# Editing a minibinder against the CapF C-terminal domain-containing protein

The target was the capsular polysaccharide assembling protein CapF C-terminal domain-containing protein.

Target sequence: MDGLTFGVVEKPVYVRRDDRGVFEELINTGRWESVIAGRMAEGAVMGHHYHHHTIVFFFLLEGRSRIITVDVDTKARHEYEIRAGQGFVFRPSEARAIIHREDVRFLMLKSHRFDPQAPDLIDYQVS

Starting minibinder: QEEEEEEEEELREYMRKVRELIELLVKKGISPPALSFLYQAIRRAGSSAQRRHLISILRRFANGEIDIDEFMQELEMMIP

Folding the sequences together gives this model.
Amino acid sequence: MDGLTFGVVEKPVYVRRDDRGVFEELINTGRWESVIAGRMAEGAVMGHHYHHHTIVFFFLLEGRSRIITVDVDTKARHEYEIRAGQGFVFRPSEARAIIHREDVRFLMLKSHRFDPQAPDLIDYQVS
Amino acid sequence: QEEEEEEEEELREYMRKVRELIELLVKKGISPPALSFLYQAIRRAGSSAQRRHLISILRRFANGEIDIDEFMQELEMMIP
Repeated sequence: MDGLTFGVVEKPVYVRRDDRGVFEELINTGRWESVIAGRMAEGAVMGHHYHHHTIVFFFLLEGRSRIITVDVDTKARHEYEIRAGQGFVFRPSEARAIIHREDVRFLMLKSHRFDPQAPDLIDYQVS
Repeated sequence: QEEEEEEEEELREYMRKVRELIELLVKKGISPPALSFLYQAIRRAGSSAQRRHLISILRRFANGEIDIDEFMQELEMMIP
């Protein structure tokens, strides 16, 4: 029951609210070895690479981003717009560009930690 | 106009320095994965600050101040 679904994550899995505050469970499937939090300015671009086996979950806490994917095997190209409270689960073979349309705050989870001896990150210019 | 000339000269200096460091690292046997990351980082360094940071990483690796694992980690952080 791994239940991991690729593509757009329209909303958190759970949102819990009470008088103390709000608690959001963003994803509860998949295996994650690396959790990255970051900020990028409007116009910054992330990506232009793909992976042989690493799955990536990207989630916007603030701002808006355009996501472009290219399946490196089939060359199928798709574009998506996401905003705060949404995310995207990339298949390993999906080369990506993430173009920030505003200043953003984000989380990025990777299924495999970076291995400098055998890095799983292949250059691929997404156009 | 004067600002544009300074930027062009800084870029030429940067490219010269990067080329020299790449040649040194290739001569010393830089691995294909490290070279690939290096070219990606060069392409992504779009500001004077980013380019200075890359030069610093290269110098530190060339001087033995950081090892290959640290070098790869530094480069990976420049190509998010």

All structures and outcomes here are computed predictions, untested by experiment.

1. Changing binder serine 47 to threonine and methionine 72 to serine appeared to compromise predicted binding severely. In the parent (the best design so far, here the starting one), Met72 lay against the target's Phe114, Pro116 and Pro119, while Ser47 made no lasting contact. The variant could not be placed confidently on the target, so lost hydrophobic packing is only a possible explanation. Neither edit was kept.

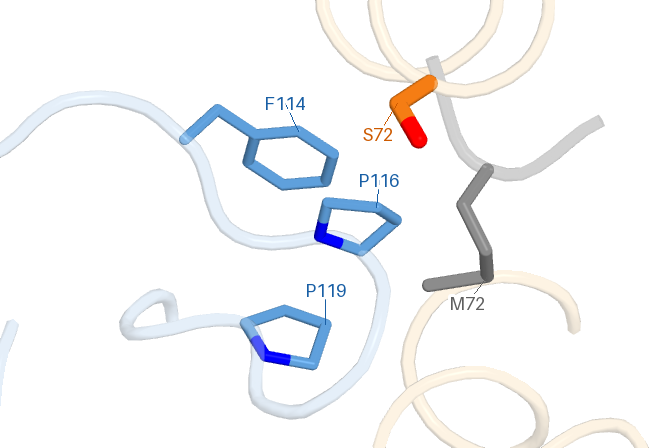
Methionine 72 to serine, with the old side chain in gray, the new one in orange, and target Phe114, Pro116 and Pro119 in blue. These views use one predicted model apiece and draw its polar contacts as dashes; the text follows the consensus of the predictions, so the two can differ.

2. With methionine 72 to threonine and proline 80 to leucine, predicted affinity was lower than the parent's. The shorter Thr72 no longer reached target Pro119. At the binder's tail, Leu80 kept a backbone hydrogen bond to target Gly47 but gave up proline's packing against target Met40 and Met46. Either loss could have mattered, and the parent stayed.

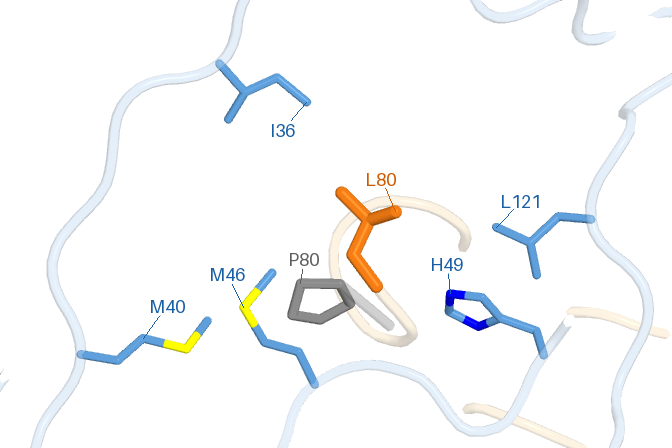
Proline 80 to leucine, near target Met40, Met46, His49 and Leu121.

3. For arginine 43 to lysine with arginine 44 to tyrosine, both in helix 2, the computed verdict was detrimental. Lys43 preserved the salt bridge to target Asp123 but lost contact with target Gln125. Arg44 had hydrogen-bonded to the target backbone at Val45 and Gly47, whereas Tyr44 reached only Gly47. Arginine's broad, donor-rich tip may suit this polar surface better, and both arginines remained.

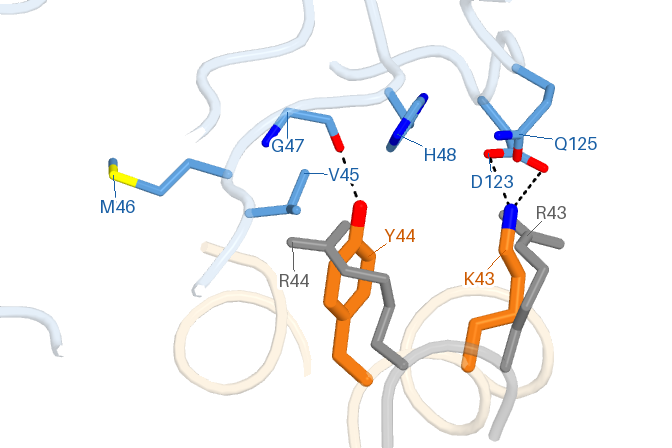
Arginine 43 to lysine and arginine 44 to tyrosine, with target Val45, Gly47, Asp123 and Gln125.

4. Relative to the parent, methionine 72 to serine and glutamate 76 to tyrosine, both in helix 4, made the modelled interaction weaker. Ser72 still touched target Phe114, but not Pro116 or Pro119. Tyr76 replaced the salt bridge to target Lys110 with a hydrogen bond and added packing against target Leu121. Any benefit from the ring seemed too small to offset the shortened residue 72, and the pair was dropped.

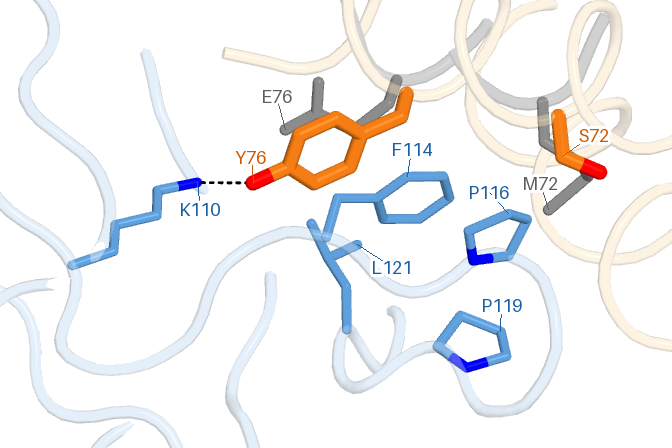
Glutamate 76 to tyrosine and methionine 72 to serine, with target Lys110, Phe114, Pro116, Pro119 and Leu121.

5. The prediction for phenylalanine 37 to tyrosine with glutamate 76 to glycine was greatly weakened binding. In helix 2, Tyr37 kept phenylalanine's contacts with target Phe114, Pro119 and Leu121. Gly76, however, let go of target Lys110 and Phe114, and glycine also tends to destabilize helices. That makes it the likelier cause, though a cost from tyrosine's hydroxyl cannot be excluded. The parent stood.

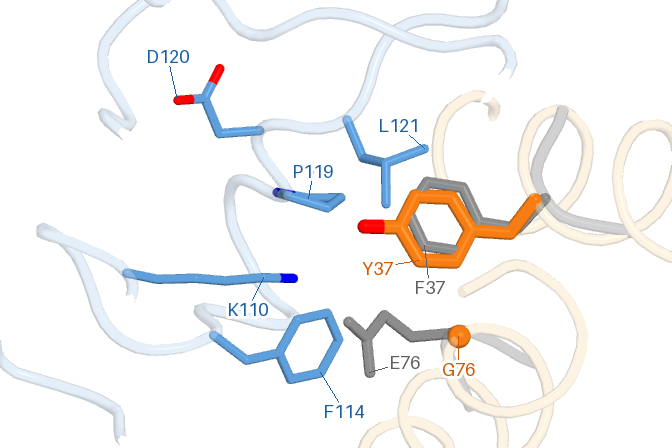
Phenylalanine 37 to tyrosine and glutamate 76 to glycine, with target Lys110, Phe114, Pro119 and Leu121.

6. Changing arginine 43 to glutamine and aspartate 69 to glutamate appeared to reduce predicted binding. Neutral Gln43 lost the salt bridge to target Asp123, although binder Arg44 took up that partner. In helix 4, the longer Glu69 still rested on target Pro116 but missed the hydrogen bond to target Gln117. Charge at one site and reach at the other may both have contributed. Neither edit advanced.

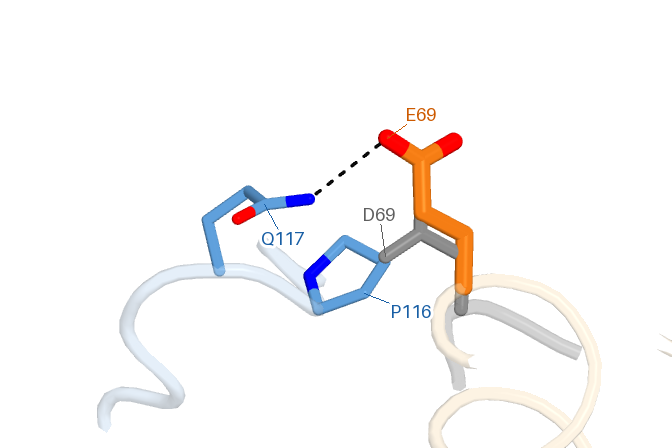
Aspartate 69 to glutamate, beside target Pro116 and Gln117.

7. With arginine 43 to tyrosine and aspartate 69 to tyrosine, expected affinity was far lower than the parent's. Tyr43 only grazed target Gln125 and had no charge to pair with target Asp123. Tyr69 retained both the packing on target Pro116 and the hydrogen bond to target Gln117. The missing salt bridge is a plausible cost, but the contacts do not fully explain so large a drop. The variant was discarded.

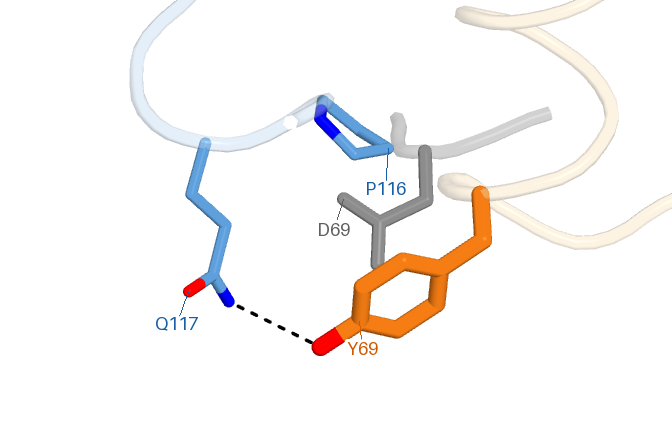
Aspartate 69 to tyrosine, beside target Pro116 and Gln117.

8. Relative to the parent, proline 33 to valine and isoleucine 79 to glutamine made the predicted interaction stronger. Val33, in helix 2, sat on target Pro119 as proline had, while Gln79 in the tail settled against target Leu121, which isoleucine had only brushed. Binder Gln40 gained a hydrogen bond to that leucine's backbone. Binder Arg44 left the backbone of target Val45 and Gly47 to lie against target His48 and pair with target Asp123, and binder Arg43 lost target Gln125. The gain may reflect this reseating of helix 2, with neither edit separately accountable. Both were carried forward.

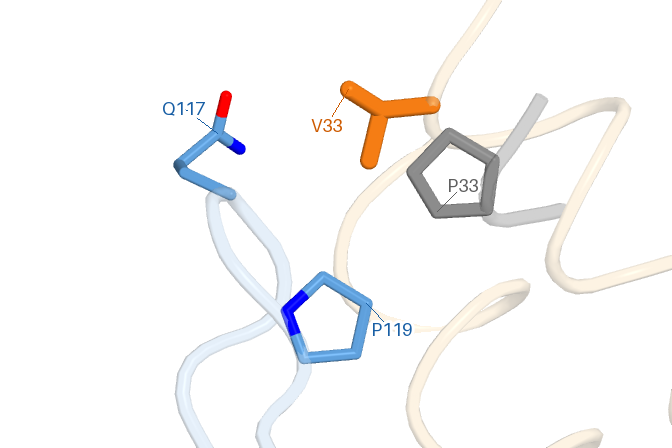
Proline 33 to valine, near target Gln117 and Pro119.

9. For glutamine 73 to tyrosine with glutamate 76 to tyrosine, the computed verdict was beneficial. Gln73 had hardly reached target Phe114, but Tyr73 packed against it. One helical turn along, Tyr76 covered target Phe114 and Leu121 and hydrogen-bonded to target Lys110 in place of the salt bridge. Binder Gln40 also gained a bond to the backbone of target Asp123. Tyrosine plausibly suits this area by offering a ring to the hydrophobic patch and a hydroxyl to the lysine. Unlike in variant 4, Tyr76 here had Met72 beside it. This variant became the parent.

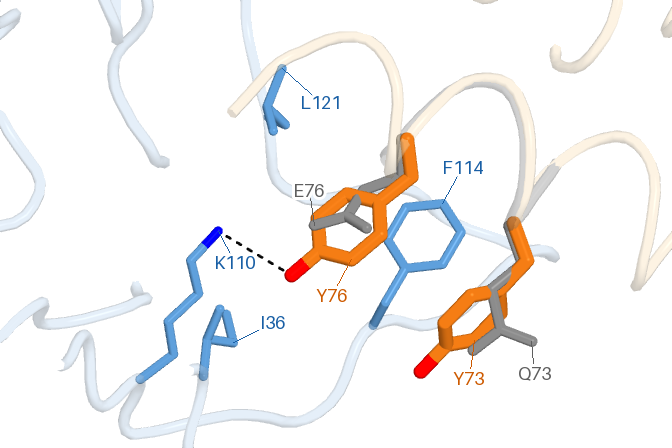
Glutamine 73 to tyrosine and glutamate 76 to tyrosine, with target Ile36, Lys110, Phe114 and Leu121.

10. The prediction for serine 48 to alanine with methionine 72 to valine was much weaker binding. Residue 48, in helix 3, made no stable target contact in either form. Val72 held target Phe114 but lost Pro116 and Pro119. Binder Phe37 also slipped off target Phe114, and binder Gln40 lost its bond to target Leu121 and its packing on target Ile122. A short, branched side chain at 72 seemed to unsettle its neighbors too, and the parent was retained.

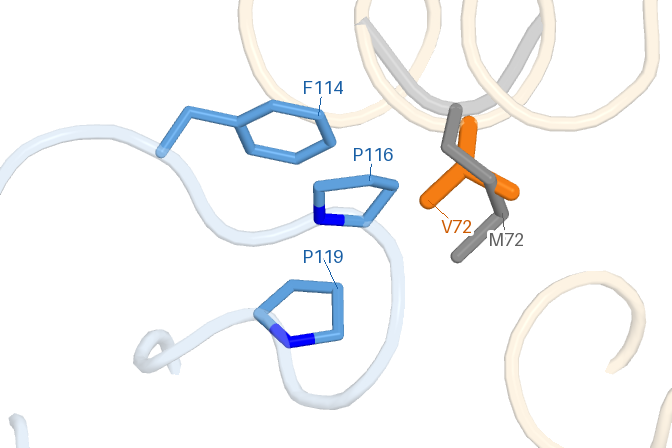
Methionine 72 to valine, with target Phe114, Pro116 and Pro119.

11. Changing phenylalanine 37 to valine and tyrosine 73 to arginine appeared to compromise predicted binding badly. Val37 touched only target Pro119, giving up Phe114 and Leu121, and binder Gln40 again lost part of its hold. Arg73 still lay against target Phe114. The contacts point more toward the missing bulk at 37, though both edits removed an aromatic ring. Neither was kept.

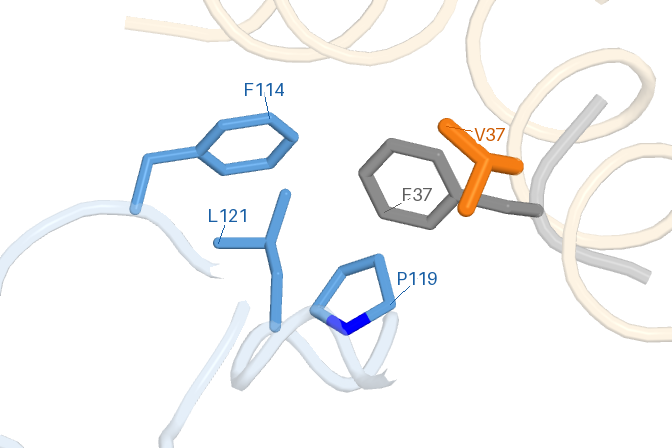
Phenylalanine 37 to valine, with target Phe114, Pro119 and Leu121.

12. With phenylalanine 37 to leucine and tyrosine 76 to arginine, modelled affinity was far below the parent's. Leucine is hydrophobic, yet it only skimmed target Phe114 and Leu121. Arg76 put a positive charge beside target Lys110, where tyrosine had made a hydrogen bond, and no longer covered target Leu121. Looser packing and charge repulsion probably combined, and the parent stayed.

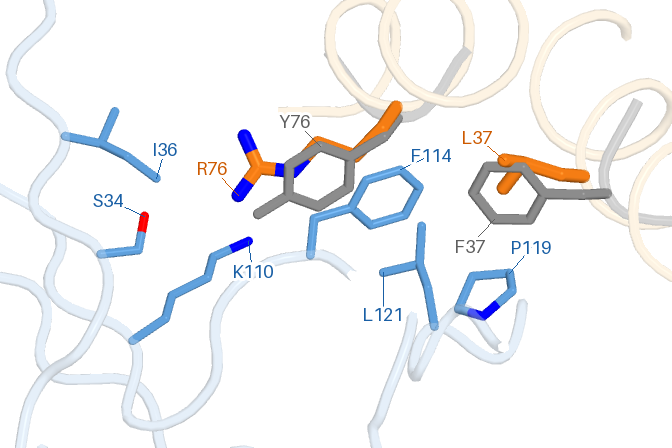
Tyrosine 76 to arginine and phenylalanine 37 to leucine, with target Lys110, Phe114, Pro119 and Leu121.

13. For methionine 72 to valine with proline 80 to leucine, the computed verdict was strongly detrimental. Val72 again missed target Pro116 and Pro119, while binder Phe37 lost target Phe114 and binder Asp69 lost its bond to target Gln117. Leu80 traded target Met40 and Met46 for Lys110 and Leu121. New hydrogen bonds from binder Arg44 and Gln79 apparently could not make up for these losses. Both edits were dropped.

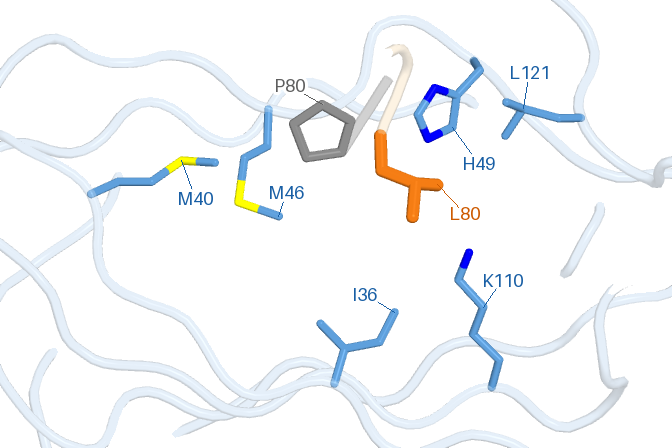
Proline 80 to leucine, with target Met40, Met46, Lys110 and Leu121.

14. Relative to the parent, serine 56 to glutamate in helix 3 and phenylalanine 71 to methionine in helix 4 made the predicted interaction weaker. Neither position steadily touched the target before or after, and small shifts at binder Gln40 and Arg44 offer no clear explanation. An effect on the binder's own fold is possible. The parent was unchanged.

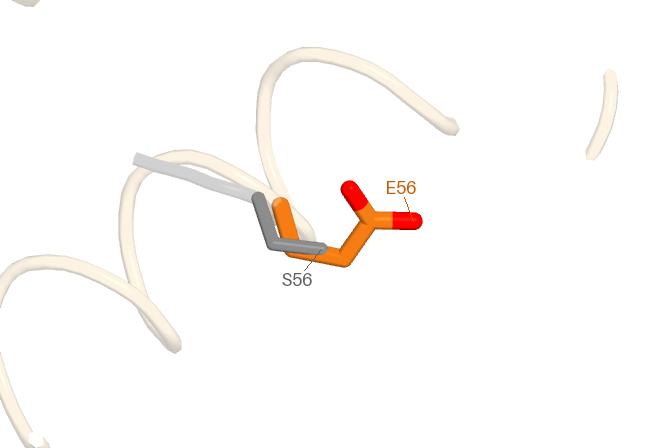
Serine 56 to glutamate, with no target residue close enough to be drawn.

15. The prediction for isoleucine 42 to valine with methionine 72 to valine was sharply weakened binding. Residue 42, in helix 2, had no lasting target contact either way, while Val72, Phe37 and Gln40 on the binder suffered the same losses as in variant 10. Val72 was never tested alone, but large drops beside different partner edits suggest it was the common cause. The variant was set aside.

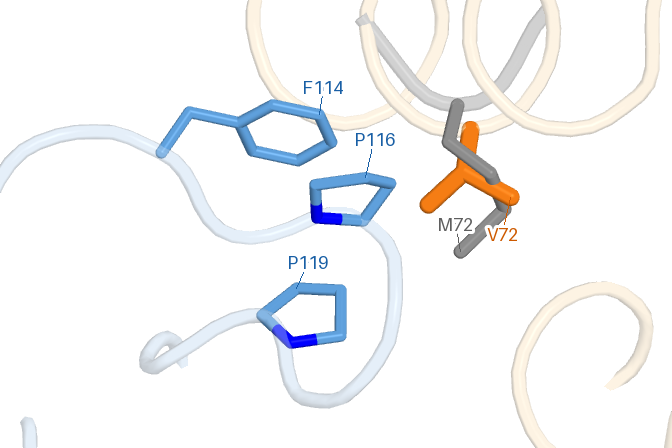
Methionine 72 to valine, beside target Phe114, Pro116 and Pro119.

16. Changing arginine 44 to serine and tyrosine 76 to asparagine appeared to impair predicted binding. Ser44 gave up arginine's contacts with target His48, Asp123 and Gln125. Asn76 still met target Phe114 but reached neither Lys110 nor Leu121. Both replacements can form hydrogen bonds, but they were probably too short to find these partners, and neither was kept.

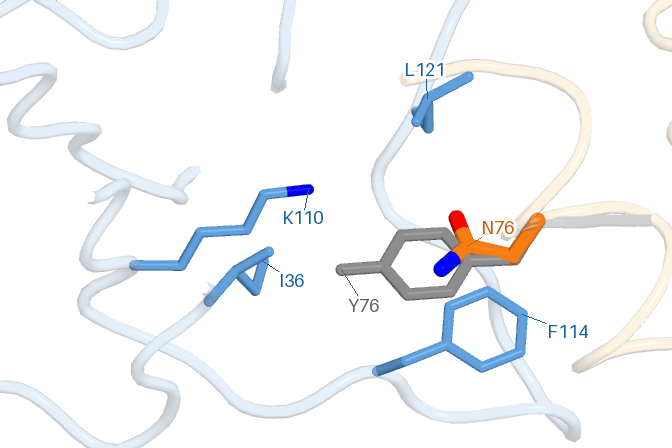
Tyrosine 76 to asparagine, with target Ile36, Lys110, Phe114 and Leu121.

17. With methionine 72 to tyrosine and proline 80 to phenylalanine, predicted affinity was far lower than the parent's. Tyr72 missed target Pro119, and binder Phe37 came away from target Phe114 and Leu121, suggesting that a rigid ring fitted less well than flexible methionine. Phe80 moved onto target His49, Lys110 and Leu121, losing target Met40, Met46 and the backbone bond to Gly47. The parent stood.

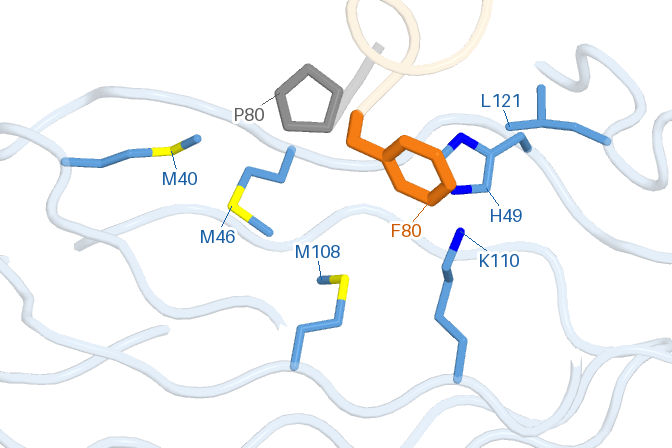
Proline 80 to phenylalanine, with target Met40, Met46, His49, Lys110 and Leu121.

The best design overall was variant 9, which carried proline 33 to valine, glutamine 73 to tyrosine, glutamate 76 to tyrosine and isoleucine 79 to glutamine. It was predicted to bind far better than the start, with a confidently modelled interface.

Final sequence: QEEEEEEEEELREYMRKVRELIELLVKKGISPVALSFLYQAIRRAGSSAQRRHLISILRRFANGEIDIDEFMYELYMMQP

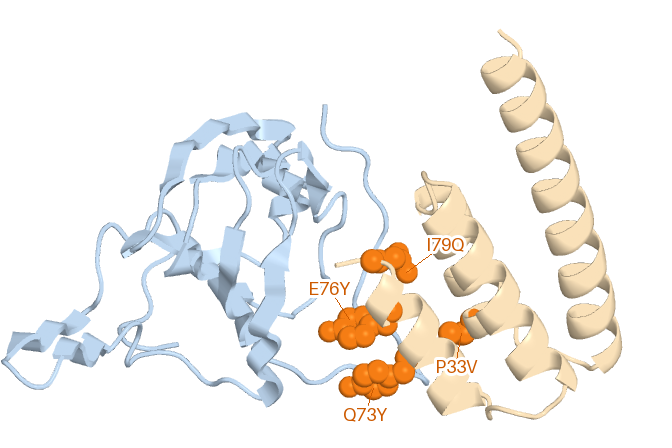
The final complex, with the target in pale blue, the binder in pale orange and side chains that differ from the start as orange spheres.

The predictions favor a binder that closely covers the target's hydrophobic patch of Phe114, Pro116, Pro119 and Leu121. Because edits came in pairs, each position's preference is an inference. The central binder residues appear to be phenylalanine at 37 and a long, flexible methionine at 72, since every variant replacing either fared worse. Tyrosines at 73 and 76 extend that cover, the latter also hydrogen-bonding to target Lys110, while binder Val33 and Gln79 pack at the edges.

Around the patch, the predictions favor binder Gln40 for bonds to the target backbone, arginines at 43 and 44 for target Asp123, aspartate at 69 for target Gln117, and proline at 80 against target Met40 and Met46. They argue against short residues or a bulky ring at 72, smaller aliphatic side chains at 37, loss of the arginines, and large hydrophobic residues at 80. At 76, they disfavor glycine, a short polar side chain, or a positive charge facing target Lys110.